The target is a nucleotidyltransferase domain-containing protein from Alphaproteobacteria.

Target sequence: MRRDEAIARLRAAEPEIRARGVGGLYLFGSVARDAGEAHSDIDVFVDPDPTRRFGFGEFMAVYELLQERLGAKVDYTTREGLHRRLRPEIKNMAVRVL

Starting minibinder sequence: SNSEEEEEERRLRARMEDLSERLDEKLEKEGPSRETQYRIFNKLLKAWRESIKKAIEVLQAILDADDDDQ

The structures here are computed, and every effect on binding is a prediction drawn from them, not a measurement.

The first design gives the binder lysine in place of Glu28, methionine in place of Tyr38 and arginine in place of Phe41. The combination is predicted to be damaging, and no reliable complex emerges. Originally, Glu28 pairs with target Arg53, Tyr38 rests against target Pro48, Phe54, Thr78 and Glu80, and Phe41 covers target Gly55, Phe56 and Phe59. Both the charge reversal and the charge on a nonpolar patch could contribute.

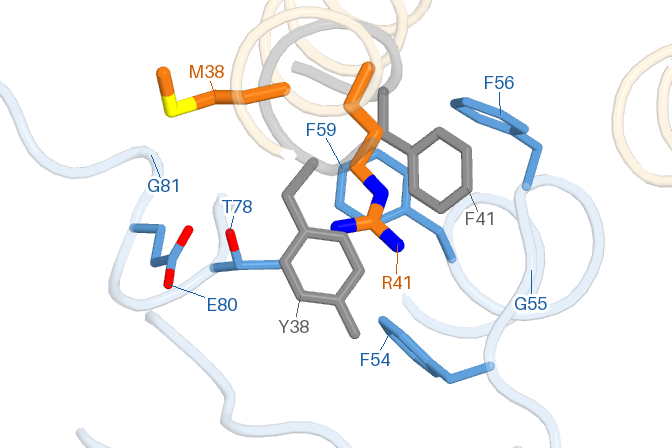
Arg41 and Met38 (orange) and the old side chains (gray) are shown with target residues (blue) including Phe54, Phe56 and Phe59. The close-ups each come from a single predicted structure, whose polar contacts are dashed; the text follows the consensus of the predictions, so the two can differ.

Arginine in place of Gln37, leucine in place of Phe41 and methionine in place of Leu59 are together predicted to be damaging. Leu41 keeps the ring's partners and adds target Phe54, while Met59 meets target Phe56. However, binder Leu23 leaves Phe56, and binder Arg49 loses its salt bridge to target Asp41. With gains and losses mixed, the contacts offer no clear cause.

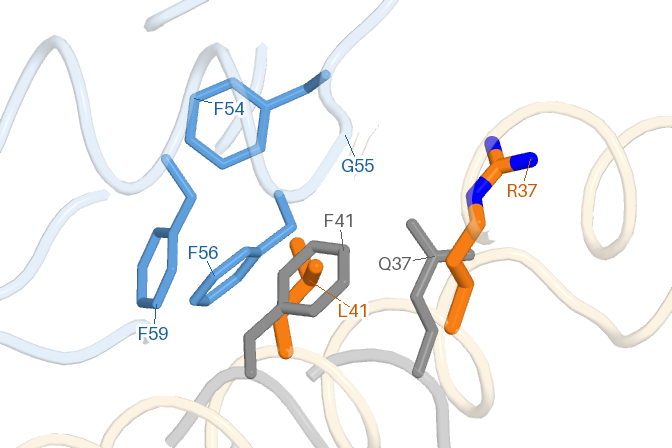
Leu41 and Arg37 are shown with target Phe54, Gly55, Phe56 and Phe59.

With phenylalanine in place of Arg13 and tyrosine in place of Phe41, the change is predicted to be tolerated, though it is not adopted. Tyr41 preserves the aromatic packing and hydrogen-bonds to the backbone of target Phe56. Position 13, in the first helix, gives up its salt bridge to target Glu64, so a gain and a loss may cancel.

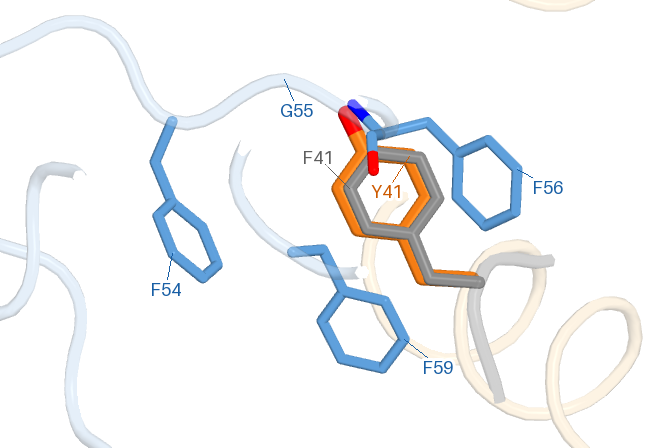
Tyr41 is shown with target Phe54, Gly55, Phe56 and Phe59.

Another design has arginine in place of Glu35, histidine in place of Phe41 and lysine in place of Arg49. The predicted effect is damaging. Salt bridges disappear between position 35 and target Arg87, and between position 49 and target Asp41 and Asp75. His41 retains the old contacts, but its smaller, more polar ring may suit them less well.

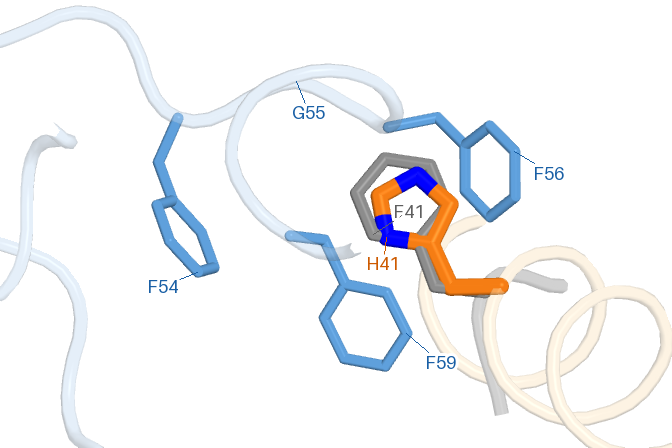
His41 is shown with target Phe54, Gly55, Phe56 and Phe59.

Asparagine in place of Leu23, serine in place of Glu28 and glutamine in place of Tyr38 are predicted to be severely damaging. The binder finds no dependable placement. Polar amides probably substitute poorly for the leucine against target Phe56 and the ring against target Phe54, and serine cannot form the salt bridge to target Arg53.

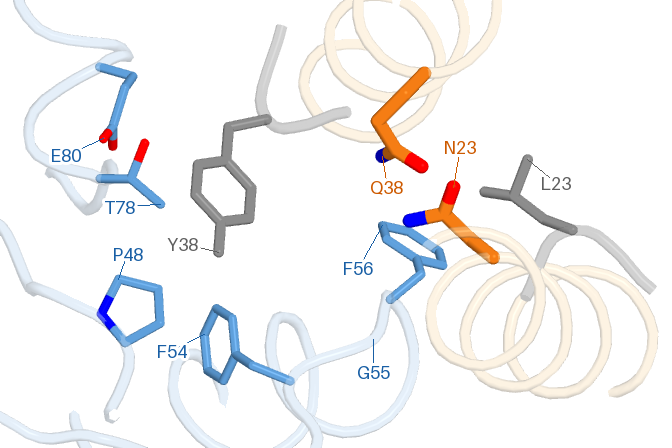
Gln38 and Asn23, overlaid on the earlier design's pose, are shown with target Pro48, Phe54, Phe56 and Glu80.

Leucine in place of Asp24 and tryptophan in place of Phe41 are predicted to do severe damage, leaving the binding geometry uncertain. Asp24 normally pairs with target Arg53 and hydrogen-bonds to the backbone of target Phe56 and Gly57, which a leucine side chain cannot do. Tryptophan may also crowd its site.

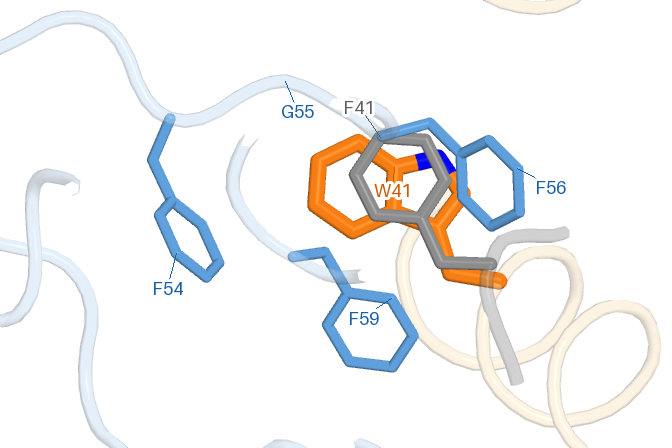
Trp41 is shown with target Phe54, Gly55, Phe56 and Phe59.

Lysine in place of Arg34 and aspartate in place of Asn42, both in the second helix, are predicted to be advantageous, and this becomes the working design. Asp42 keeps the hydrogen bond to target Thr77, Lys34 grazes target Glu80, and binder Trp48 loses touch with target Tyr63. These small shifts do not explain the gain.

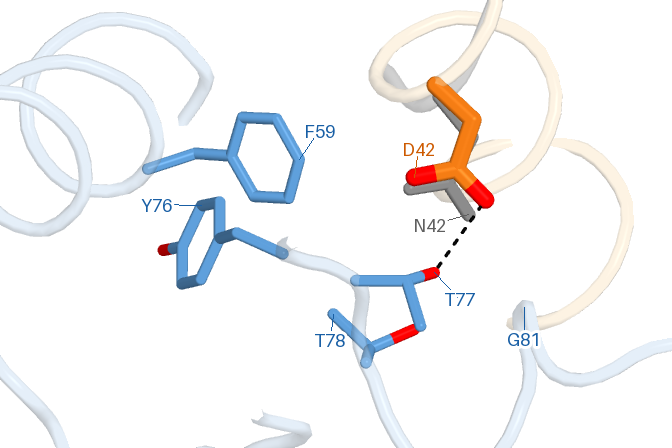
Asp42 is shown with target Tyr76, Thr77, Thr78 and Gly81.

The next design, with glycine in place of Arg39, phenylalanine in place of Trp48 and valine in place of Leu59, is predicted to be tolerated and is set aside. Glycine removes a positive charge near target Arg84, and Phe48 lies against target Met60 as tryptophan does, suggesting that the smaller ring suffices. Neither residue at position 59 engages the target steadily here.

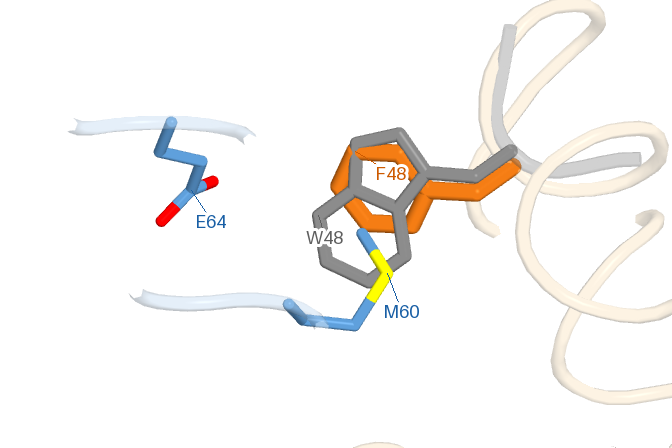
Phe48 is shown with target Met60 and Glu64.

For glutamate in place of Tyr38 and methionine in place of Arg49, the prediction is severely damaging, with no trustworthy arrangement of the partners. Glutamate would exchange a broad packing surface for a negative charge beside target Glu80. Methionine might still reach target Tyr63, as Arg49 does, but cannot pair with target Asp41.

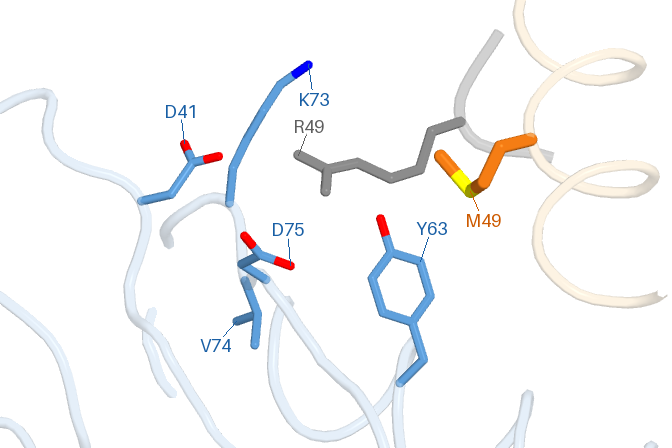
Met49, overlaid on the earlier design's pose, is shown with target Asp41, Tyr63 and Asp75.

Isoleucine in place of Leu23 and arginine in place of Leu44 are predicted to be highly damaging, and the complex cannot be modeled with confidence. The two leucines approach target Phe56 from separate helices. Arginine brings charge into this nonpolar cluster, while isoleucine, branched near the backbone, may alter its fit.

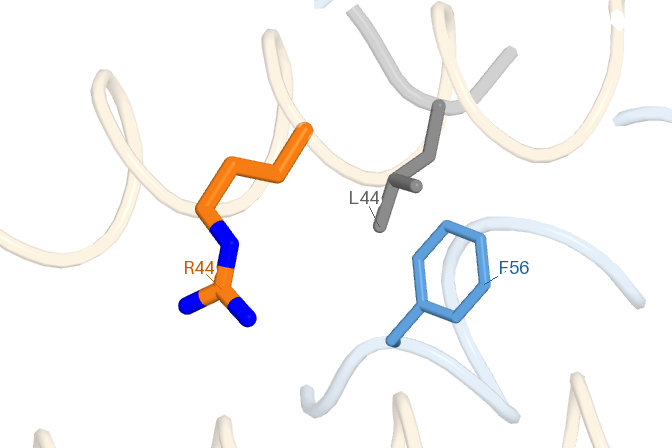
Arg44, overlaid on the earlier design's pose, is shown with target Phe56.

A design carrying lysine in place of Arg13, serine in place of Glu35 and methionine in place of Tyr38 is predicted to be damaging. Lys13 lets go of target Glu64, and Ser35 trades a salt bridge with target Arg84 for a hydrogen bond to target Glu80. Met38 keeps the tyrosine's neighbors, though a flexible chain may cover them less effectively.

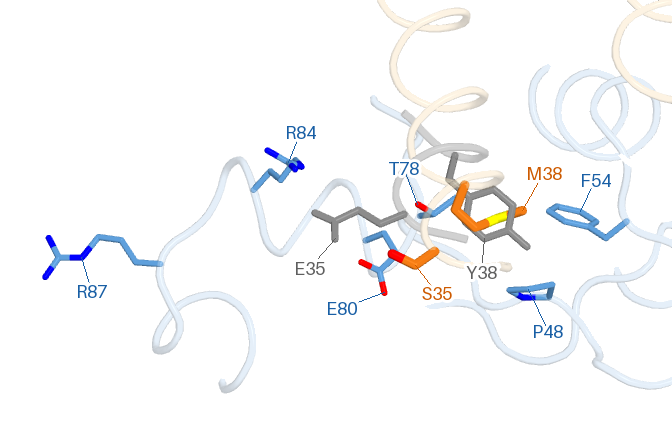
Met38 and Ser35 are shown with target Pro48, Phe54, Glu80 and Arg84.

Proline in place of Glu4, phenylalanine in place of Trp48 and lysine in place of Arg49 are predicted to be advantageous, and all enter the working design. Phe48 now touches target Tyr63 as well as Met60. Lys49 stays against Tyr63 without the salt bridge to target Asp41, and Pro4 makes no lasting contact. Better packing around Tyr63 is plausible, but both Phe48 and Lys49 have appeared in designs that did not improve.

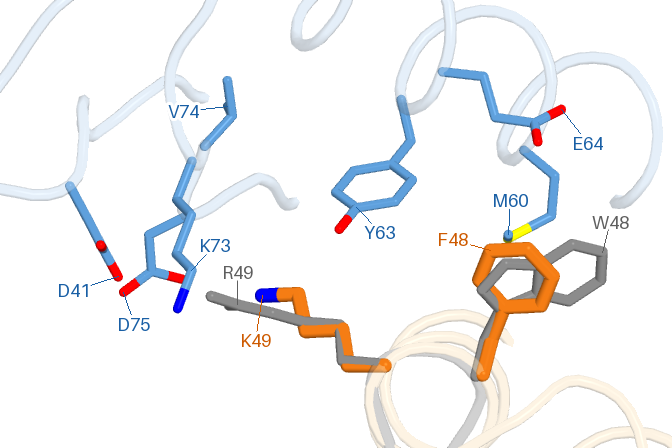
Lys49 and Phe48 are shown with target Asp41, Met60, Tyr63 and Asp75.

In the third helix, phenylalanine in place of Val58 and valine in place of Leu59 are predicted to be severely damaging. Only a glancing contact between Leu59 and target Phe56 is lost, which hardly explains the result. Since Val59 was part of a tolerated design, the bulky Phe58 may be disturbing the binder's own packing.

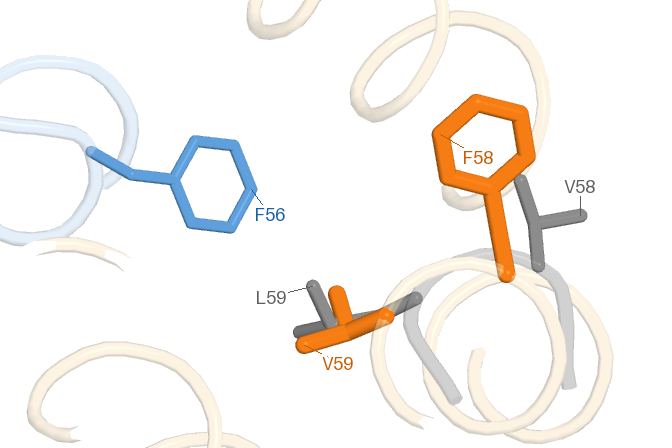
Val59 and Phe58 are shown with target Phe56.

Alanine in place of Ser20, asparagine in place of Asp42 and valine in place of Ile56 are predicted to be tolerated, and the working design stays as it is. Ala20 still meets target Phe56, and Val56 has no stable partner on the target. Asn42 hydrogen-bonds to target Thr77 and the Gly81 backbone, suggesting that this position need not be charged.

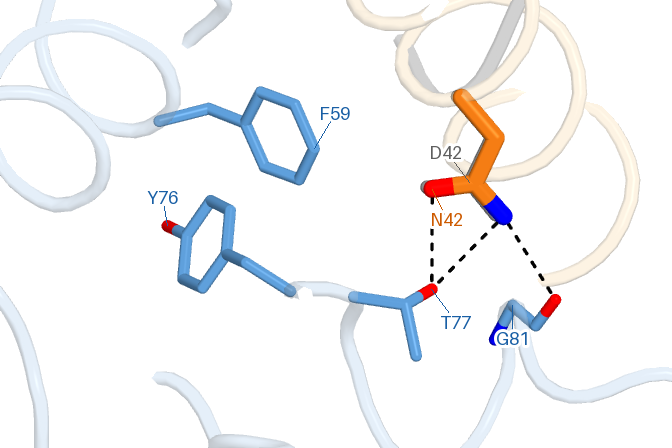
Asn42 is shown with target Phe59, Tyr76, Thr77 and Gly81.

Valine in place of Pro32, alanine in place of Glu35 and glycine in place of Arg39 make a design predicted to be advantageous, and all are carried forward. Glu35 sits near the like charge of target Glu80 in the preceding model, whereas Ala35 packs against that residue. Gly39 brushes target Arg84, and Val32, in a loop, does not engage the target. Relief of repulsion may help, although no replacement is tested alone.

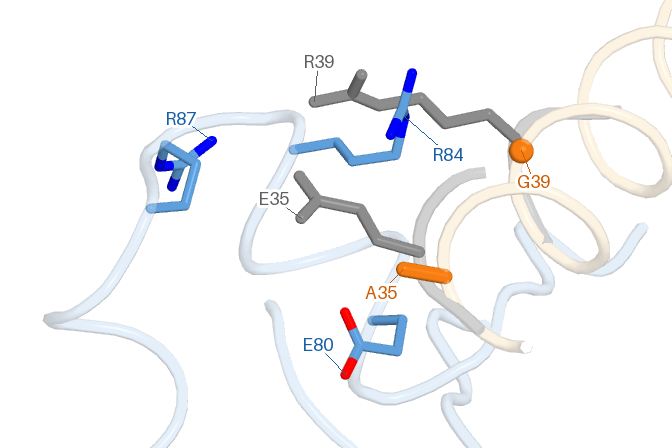
Ala35 and Gly39 are shown with target Glu80, Arg84 and Arg87.

Serine in place of Arg13, serine in place of Leu44 and glutamate in place of Lys49 are predicted to be highly damaging. Glu49 gains a hydrogen bond to target Tyr63 and a salt bridge to target Lys73, and Ser44 still touches target Phe56. Yet the bridge to target Glu64 goes, binder Met16 leaves Phe56, and binder Phe48 leaves target Met60 and Tyr63. New polar contacts apparently cannot repay these losses.

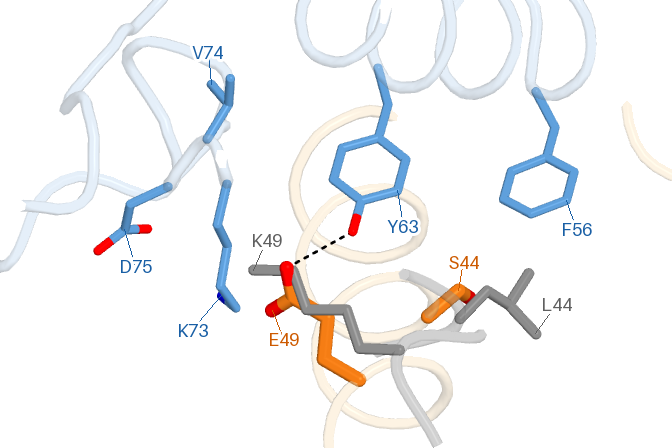
Glu49 and Ser44 are shown with target Phe56, Tyr63 and Lys73.

With histidine in place of Asp24 and glutamate in place of both Tyr38 and Phe41, the outcome is predicted to be severely damaging. His24 lies on target Phe56 but loses the backbone hydrogen bond and the pairing with target Arg53. Glu38 abandons target Pro48, Phe54 and Thr78 while facing the like charge of Glu80. Glu41 sets a carboxylate against target Phe56 and Phe59, probably at a cost in hydration.

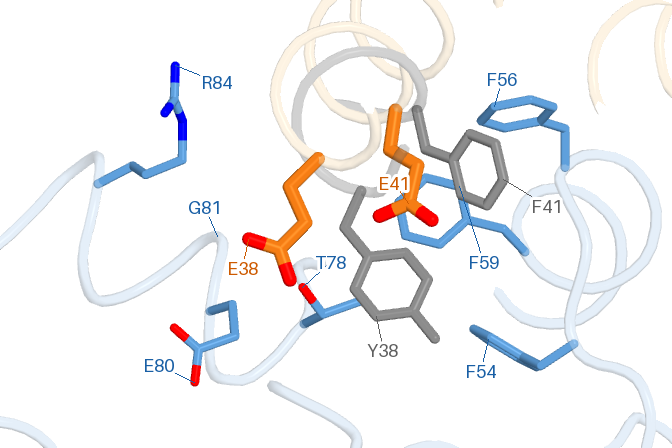
Glu38 and Glu41 are shown with target Phe54, Phe56, Phe59 and Glu80.

The best design overall carries Pro4, Val32, Lys34, Ala35, Gly39, Asp42, Phe48 and Lys49. It is predicted to be greatly advantageous relative to the start, with a confidently modeled interface.

Its sequence is: SNSPEEEEERRLRARMEDLSERLDEKLEKEGVSKATQYGIFDKLLKAFKESIKKAIEVLQAILDADDDDQ

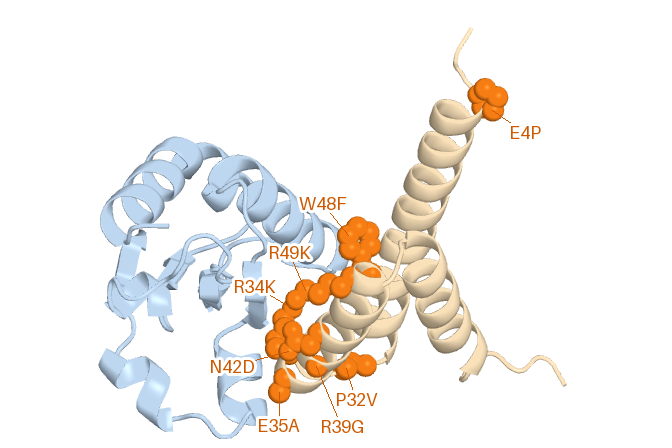
The final complex is shown with the target in pale blue, the binder in pale orange and the side chains that differ from the start as orange spheres.

The predictions favor a binder that preserves its nonpolar cover over the target. Binder Met16, Leu23, Phe41, Leu44 and Leu59 surround target Phe56, while binder Leu45 spans target Phe59, Met60, Tyr63 and Tyr76. The preferred residues are tyrosine at binder position 38, against target Pro48 and Phe54, phenylalanine or perhaps tyrosine at 41, and an aromatic ring at 48, against target Met60.

Around this core, the models favor binder Asp24 for target Arg53 and the Phe56 backbone, binder Arg13 for target Glu64, and aspartate or asparagine at 42 for target Thr77. Alanine at 35 suits target Glu80, and lysine at 49 suits target Tyr63. Because the replacements come in groups, individual preferences remain inferences. The predictions argue against charged or small polar side chains in the nonpolar patch, acids beside target Glu80, added bulk at binder position 58, and polar contacts gained at the expense of packing.